The target was the Type I restriction enzyme R protein N-terminal domain-containing protein from the FCB group.

Target sequence: MEALNFPAYSFRLQRRGGHVYLLDPLRRRWVRLTPEEWVRQHLAQYLVQALKCPPSLVALEASFTDQGMGRRADLVVYDRAGRPLLLAECKAPTVSITQDVIEQAGRYNRVIGAPYLLVTNGHIHYLWHIDLTHRTMTPLPRWLTYAEMLERRRG

Starting minibinder sequence: MSEEFRKYLERKLSPLLKELHENVIKFLKEGEDKAEIDIELKSEVKGGERYIYVYLSPDSFKHPAIRKVINDFYVKNKGQKPKLFVIVRPSN

Computed backbone of the complex, before any changes:
């Protein structure tokens, strides 16, 4: 499993029955270690530790309803009022982030309504501010902390 | 210890933890034996020193191959003088 463009974090690993598992501290369960899960777990730790997102407001595989259909987002960060703040989509490190991938994430976000969108493969991170009214995406030049995302939402 | 020096030490520690994770995960995926392994890798900067902690279950510690992965990592990086501890810990 390759090194990613994220800080190093502590992880607990098990090999069981010929498969490798990682302890997910946010979901409090063992998850199968895949290249995409490696990216998702690093992103989750980065959001909590570097960007200061409250752990209880970072949800992996978040469930939501889209016009009566059940859907699942890779990762959602919520504001203190329980509204979606950031939608993140994770890909394996070997997957290129194409325009189709970005457009699909944008379509999911029309339902979720987060003002920030992230798509990452663990090496390259694309971040946008989303204007849902005008359906426009503005690239962000840097990561924003939780507090910065909240402040820009209000103002 | 100044905040700037702490950040410097953290930057020097991060590649070591990354390398150890890569070596361990490669061993877990590619190892020819199918022994069950439970291992946790942690690091911290404390008191001007860089610490790496390797937690192994008792059953994992008995396996020479995982101990060799850890030892080879330490020997390779001994010139950087990290403080490495192997701690035997029950899985639950």
């Amino acid at each position: 499993m390759e090194a990613l463009n994220f800080p190093a974090y502590s992880f607990r690993l098990q090999r069981r029955g010929g498969h490798v598992y990682l302890l997910d501290p946010l979901r409090r369960r063992w998850v199968r270690l895949t290249p995409e899960e490696w990216v998702r777990q690093h992103l989750a730790q980065y959001l909590v530790q570097a960007l200061k997102c409250p752990p209880s407001l970072v949800a992996l595989e978040a469930s939501f309803t889209d016009q009566g259909m059940g859907r699942r987002a890779d990762l959602v960060v919520y504001d203190r009022a329980g509204r979606p703040l950031l939608l993140a989509e994770c890909k394996a490190p070997t997957v290129s982030i194409t325009q189709d991938v970005i457009e699909q994430a944008g379509r999911y976000n029309r339902v979720i309504g987060a003002p920030y969108l992230l798509v990452t493969n663990g090496h390259i991170h694309y971040l946008w501010h989303i204007d849902l009214t005008h359906r426009t995406m503005t690239p962000l030049p840097r990561w924003l902390t939780y507090a910065e995302m909240l402040e820009r939402r209000r103002g | 210890m100044s905040e700037e020096f702490r950040k410097y030490l953290e930057r020097k520690l991060s590649p070591l933890l990354k390398e150890l994770h890569e070596n361990v995960i490669k061993f877990l995926k590619e190892g020819e034996d199918k022994a069950e392994i439970d291992i946790e890798l942690k690091s911290e900067v404390k008191g001007g020193e860089r610490y790496i902690y390797v937690y192994l279950s008792p059953d994992s510690f008995k396996h020479p191959a995982i101990r060799k992965v850890i030892n080879d990592f330490y020997v390779k990086n001994k010139g950087q003088k990290p403080k490495l501890f192997v701690i035997v810990r029950p899985s639950n």

All structures and binding outcomes here were computed, and none was measured in an experiment.

Trial 1 swapped the binder's G to Q at position 31, D to T at position 38 and S to D at position 91. G31 had grazed target R15, D38 had formed a salt bridge with target R12 and a hydrogen bond with Q14, and S91 had made a backbone hydrogen bond to R12. Predicted affinity decreased sharply, and the starting design remained the template for further swaps. No reliable complex emerged. Losing the salt bridge may have mattered, but the swaps were not tested separately.

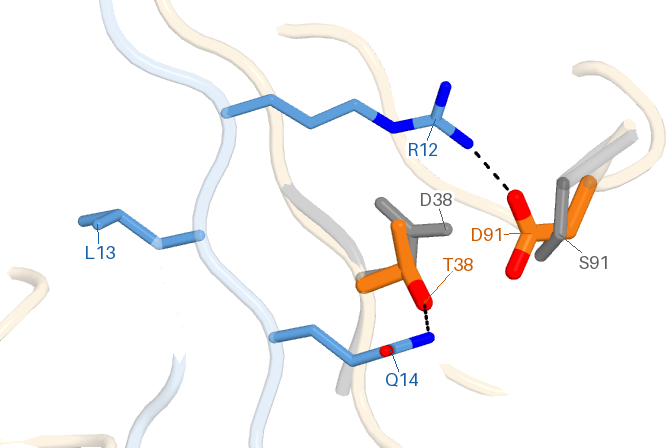
D to T at position 38 and S to D at position 91 near target R12, L13 and Q14, with old side chains gray, new ones orange and target residues blue. Each close-up shows one of several predicted models, with close polar atoms joined by dashes; the text counts only contacts that most of the models share.

Trial 2 changed F to W at position 27, A to F at position 35 and E to L at position 40. Helix residue F27 had brushed target R15, loop residue A35 had a backbone hydrogen bond to it, and strand residue E40 had rested on target R12. The variant scored far below the template. Its placement was uncertain, so crowding by the larger rings and the loss of an acid beside R12 were only possible explanations.

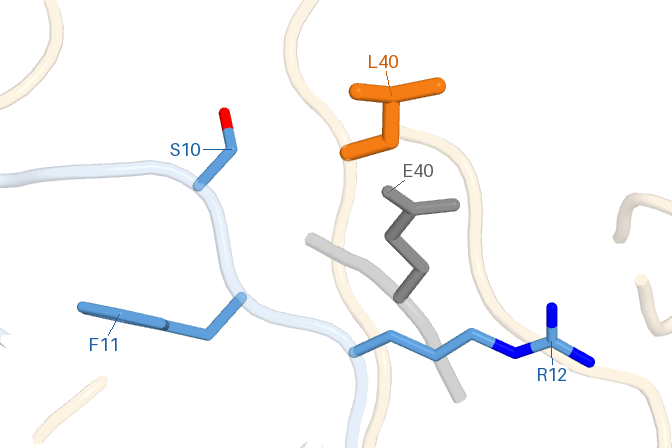
E to L at position 40, overlaid on the template's pose, with target S10, F11 and R12.

Trial 3 made two swaps in the binder's first strand, I to T at position 37 and I to Y at position 39. The isoleucines had paired backbone to backbone with target R15 and L13, respectively, and I37 also lay against R15. The variant was predicted to bind far worse and had no dependable pose. Isoleucine favors strands and supplies compact nonpolar bulk, which a small polar residue and a large aromatic one may together have failed to replace.

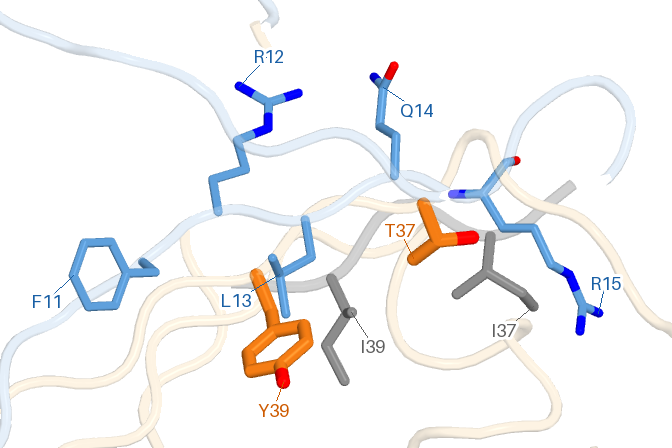
I to T at position 37 and I to Y at position 39, superimposed on the template's pose beside target F11 through R15.

Trial 4 swapped A to D at position 35 and G to D at position 47, both in loops. A35 had its backbone hydrogen bond to target R15, while G47 had no lasting target contact. Predicted affinity was essentially unchanged, and the template was kept. D35 preserved the bond, which needs no particular side chain, but gained no salt bridge. D47 made no consistent contact either.

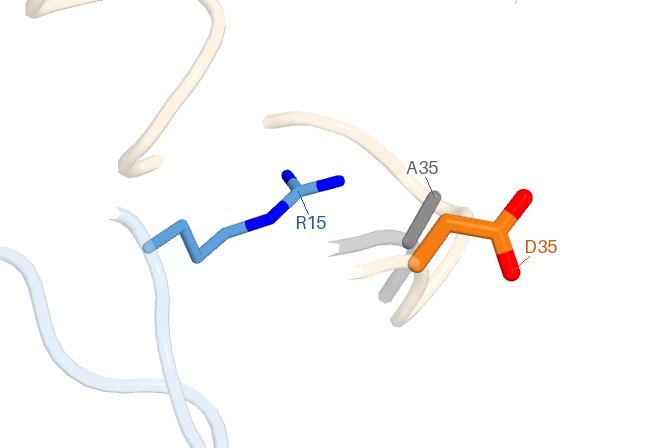
A to D at position 35 beside target R15.

Trial 5 changed I to L at position 37 and D to Q at position 38. I37 had paired with and leaned on target R15, and D38 had engaged target R12 and Q14. The pair was computed to be strongly unfavorable. The binder could not be placed with confidence. Neutral glutamine cannot form a salt bridge and leucine lacks isoleucine's beta branch, so either swap could have weakened the strand's hold.

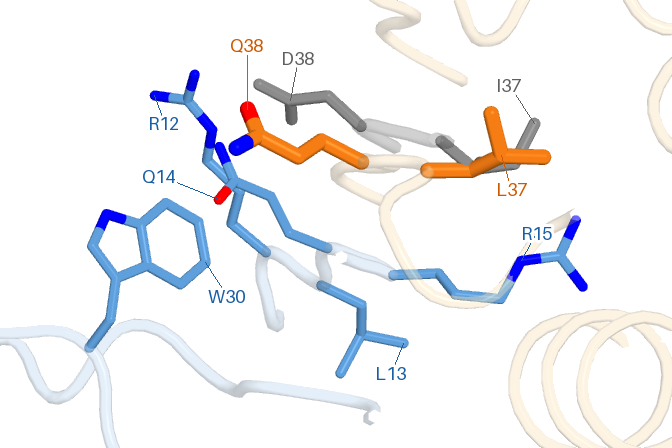
I to L at position 37 and D to Q at position 38, overlaid on the template's pose, with target R12 through R15 and W30.

Trial 6 combined A to L at position 35 with I to L at position 37. Both old residues had hydrogen-bonded to target R15 through their backbones. Predicted affinity decreased steeply, with no trustworthy bound structure. Every variant that replaced I37 had now fared badly, suggesting that its shape mattered, although another swap had always accompanied it.

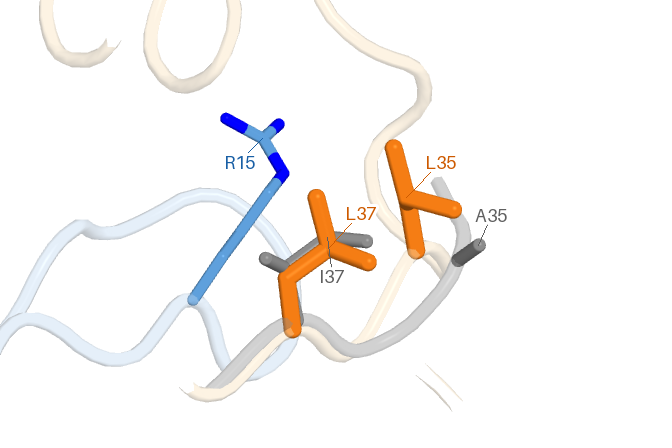
A to L at position 35 and I to L at position 37 near target R15.

Trial 7 swapped I to F at position 25 and D to E at position 33. Helix residue I25 had nestled among target M1, L13, L33 and W38, and the binder's D33 had a salt bridge with target R15. The swaps were expected to hurt greatly. F25 touched the same hydrophobic residues, but E33 lay against target G18 without the salt bridge, and binder E22 lost contact with target E2. The longer acid may have been misaligned, or the ring may have fitted poorly.

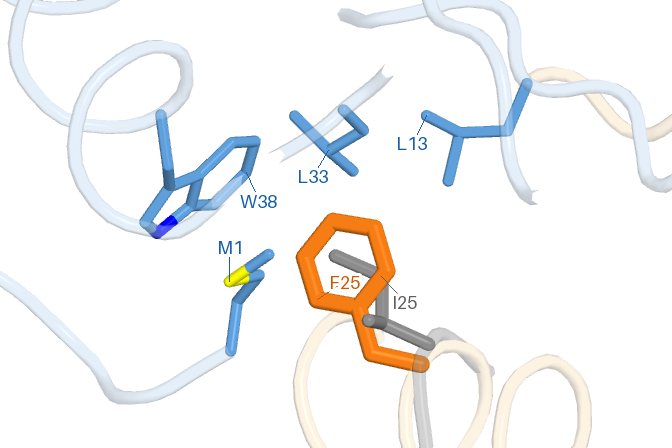
I to F at position 25 among target M1, L13, L33 and W38.

Trial 8 changed S to D at position 14, A to G at position 35 and S to F at position 43. S14 and S43 had only skimmed target A8 and S10, respectively, and A35 had its backbone bond to target R15. Predicted affinity increased, and this variant became the template. D14 hydrogen-bonded to the backbone of target A8, F43 covered target A8 and Y9, and G35 kept the R15 bond. Binder H21 gained a hydrogen bond to the target's Y9 backbone and binder D33 a backbone bond to R15, while binder E22 stopped resting on target A3. The added aromatic surface and hydrogen bonds plausibly both contributed.

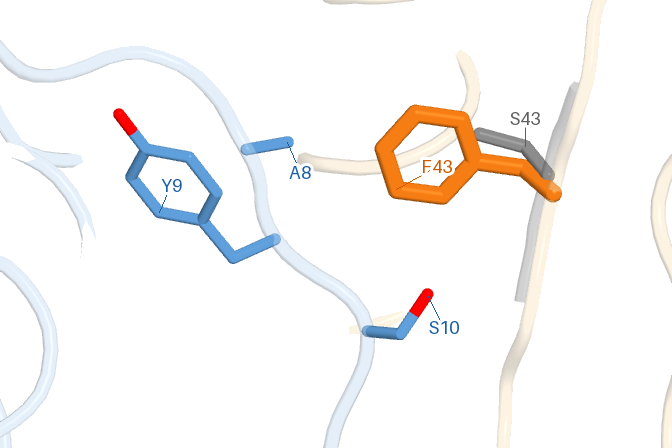
S to F at position 43 beside target A8, Y9 and S10.

Trial 9 made two swaps in the first helix, L to I at position 17 and K to F at position 29. L17 had sat against target A8, and K29 had lightly touched target M1, V20 and L33. The variant scored above the template and replaced it. I17 kept the A8 contact, and F29 settled against M1 and V20. Binder E36 picked up target R16, while binder H21 lost its bond to target Y9 and binder K42 its contact with target S10. Phenylalanine probably suited the nonpolar patch better than charged lysine, though its effect was not isolated.

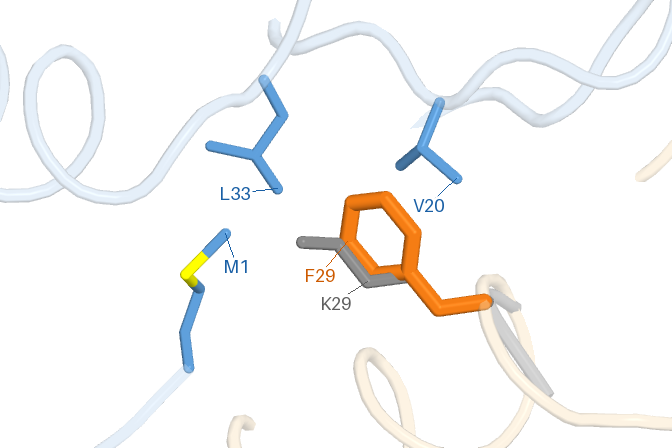
K to F at position 29 with target M1, V20 and L33.

Trial 10 swapped I to V at position 25, I to W at position 39 and F to M at position 43. I25 had contacted target M1, L13, L33 and W38, I39 had paired with L13, and F43 had lain across target A8, Y9 and S10. This combination was predicted to bind much worse. V25 no longer reached L13 or L33, and M43 had no stable contact, although W39 kept the pairing and pressed against L13. Hydrogen bonds from binder D14 and D38 also disappeared. Thinner hydrophobic packing at two sites was a likely cause.

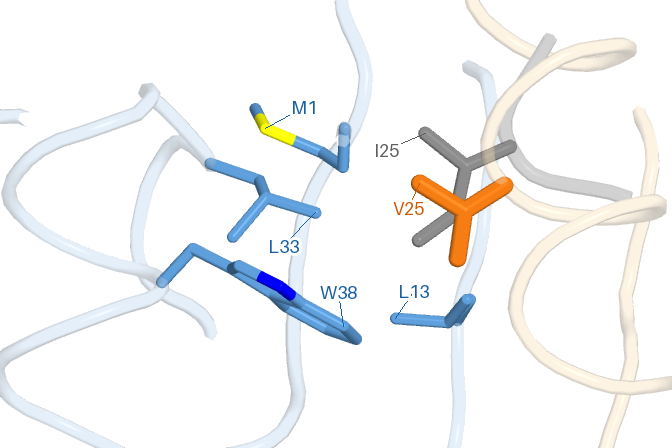
I to V at position 25 among target M1, L13, L33 and W38.

Trial 11 changed V to K at position 24, F to Y at position 27 and G to I at position 31. V24 had marginal contact with target L13, as did the other two with target R15. The result was computed to be highly unfavorable. With no credible pose, contacts could not explain it. Lysine may have put charge in a nonpolar spot, or the loop may have needed glycine's flexibility.

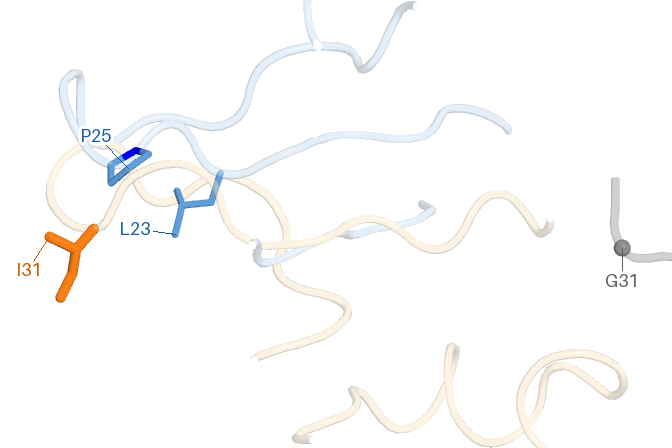
G to I at position 31, laid over the template's pose, with target L23 and P25.

Trial 12 swapped G to Q at position 35, I to Q at position 39 and L to M at position 41. Through their backbones, G35 had bonded to target R15, I39 to target L13, and L41 to target S10 and F11. The variant scored far below the template, and its binding mode was unresolved. Backbone bonds still depend on side chains to hold a strand in place, and these more flexible ones may have done so poorly.

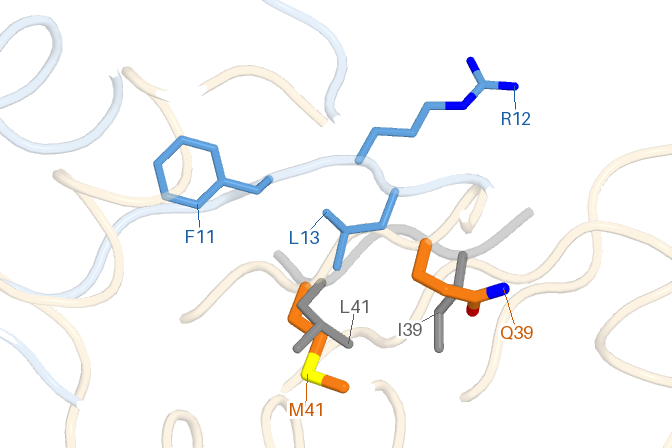
I to Q at position 39 and L to M at position 41, superimposed on the template's pose near target F11, R12 and L13.

Trial 13 changed H to Q at position 21 and V to I at position 86. H21 had rested against target W38, while V86, in the third strand, had no persistent target contact. The pair was expected to help and was carried into the template. Q21 hydrogen-bonded to the backbone of target Y9, I86 stayed out of the interface, and binder E22 lost its hold on target E2 and A3. The amide's bond was a plausible source of the gain, but an effect of I86 on the fold could not be excluded.

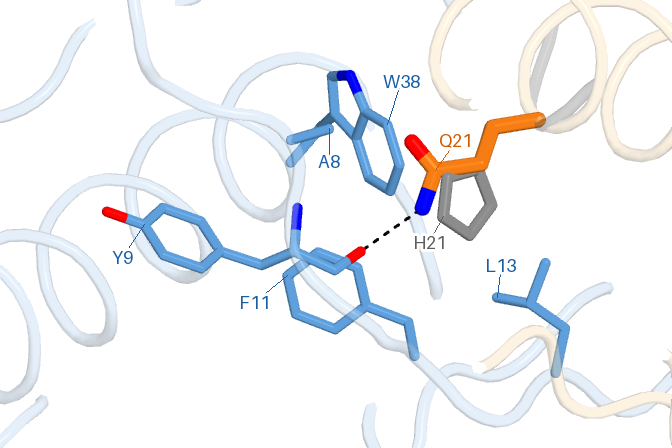
H to Q at position 21 with target A8, Y9, F11, L13 and W38.

Trial 14 swapped Q to R at position 21, V to I at position 24 and L to I at position 41. Q21 had bonded to target Y9, V24 had no regular contact, and L41 had backbone bonds to target S10 and F11. Predicted affinity decreased. R21 kept the Y9 bond, added one to target H42 and touched target A8 and W38, while I24 remained unengaged. I41 lost the pairing with F11, which may have outweighed the arginine's new contacts.

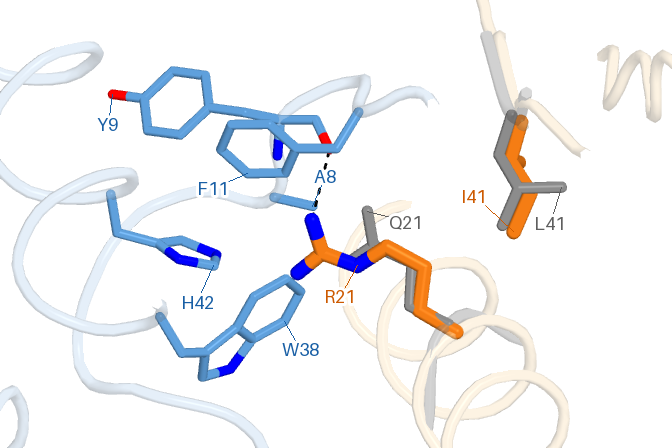
Q to R at position 21 and L to I at position 41 with target A8, Y9, F11, W38 and H42.

Trial 15 changed E to I at position 22 and K to W at position 34. E22 had only brushed target M1, E2 and A3, and K34 had grazed target R15. The variant was predicted to bind worse. I22 lay against E2 and A3, but W34 still hardly reached R15. Binder E32 took over from D33 in making a backbone bond to R15, while binder D14 lost its bond to target A8 and binder I25 its contact with target L33. The helix may have shifted at the expense of better contacts.

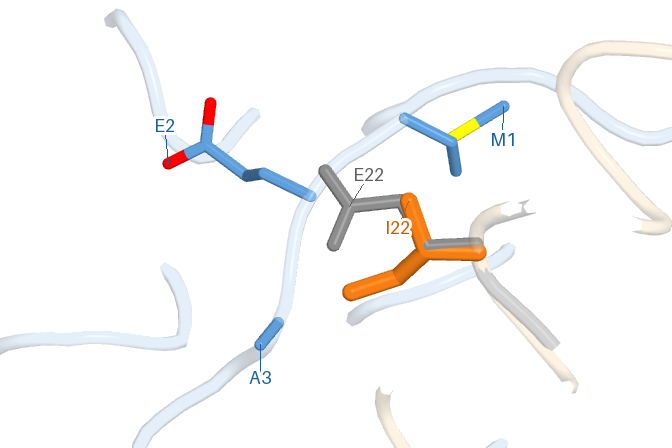
E to I at position 22 beside target M1, E2 and A3.

Trial 16 swapped G to E at position 35 and F to S at position 43. G35 had its backbone bond to target R15, and F43 had covered target A8, Y9 and S10. The pair was computed to be unfavorable. E35 kept the bond, but S43 made no lasting contact and binder L41 lost its pairing with target F11. Together with trial 10, this suggested that the ring anchored that end of the strand.

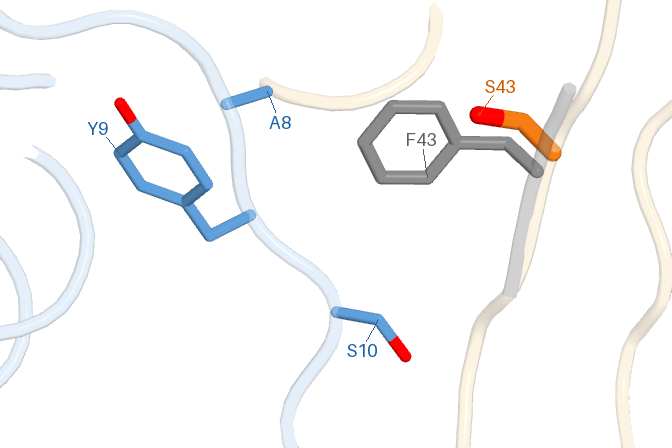
F to S at position 43 beside target A8, Y9 and S10.

The best design was the template from trial 13, which carried the swaps of trials 8, 9 and 13 and was predicted to bind far better than the start, with a confidently modelled interface.

Final sequence: MSEEFRKYLERKLDPLIKELQENVIKFLFEGEDKGEIDIELKFEVKGGERYIYVYLSPDSFKHPAIRKVINDFYVKNKGQKPKLFIIVRPSN

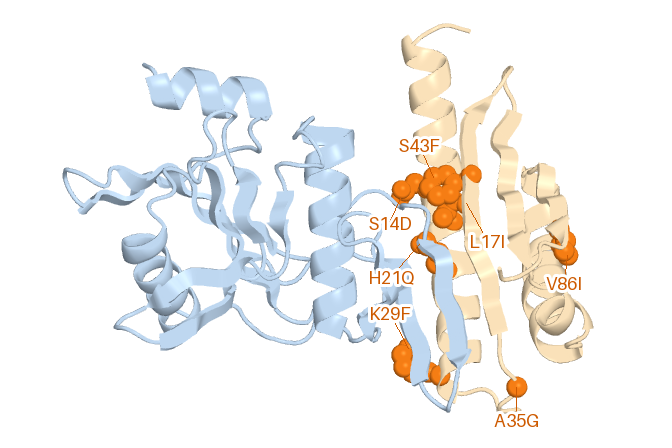
The final complex, with the target pale blue, the binder pale orange and side chains that differ from the start as orange spheres.

Overall, the predictions favored a binder strand paired with target F11, L13 and R15, carrying isoleucine at positions 37 and 39 and leucine at 41. Aspartate at 38 met target R12 and Q14, and phenylalanine at 43 covered target A8 through S10. On the helix, they favored isoleucine at 25, leucine at 28 and phenylalanine at 29 against the target's nonpolar M1, L13, V20, L33 and W38, with isoleucine at 17 on target A8. The binder's polar D14, K18 and Q21 bonded to the backbone of the target's N-terminal loop. Position 35 worked through its backbone and accepted glycine, alanine or aspartate.

Because swaps came in groups, the warnings were inferences. The predictions argued against replacing those strand residues, resizing position 25, removing the ring at 43, or altering the binder's loop at G31 and D33, and against gaining side-chain contacts at the cost of backbone pairing.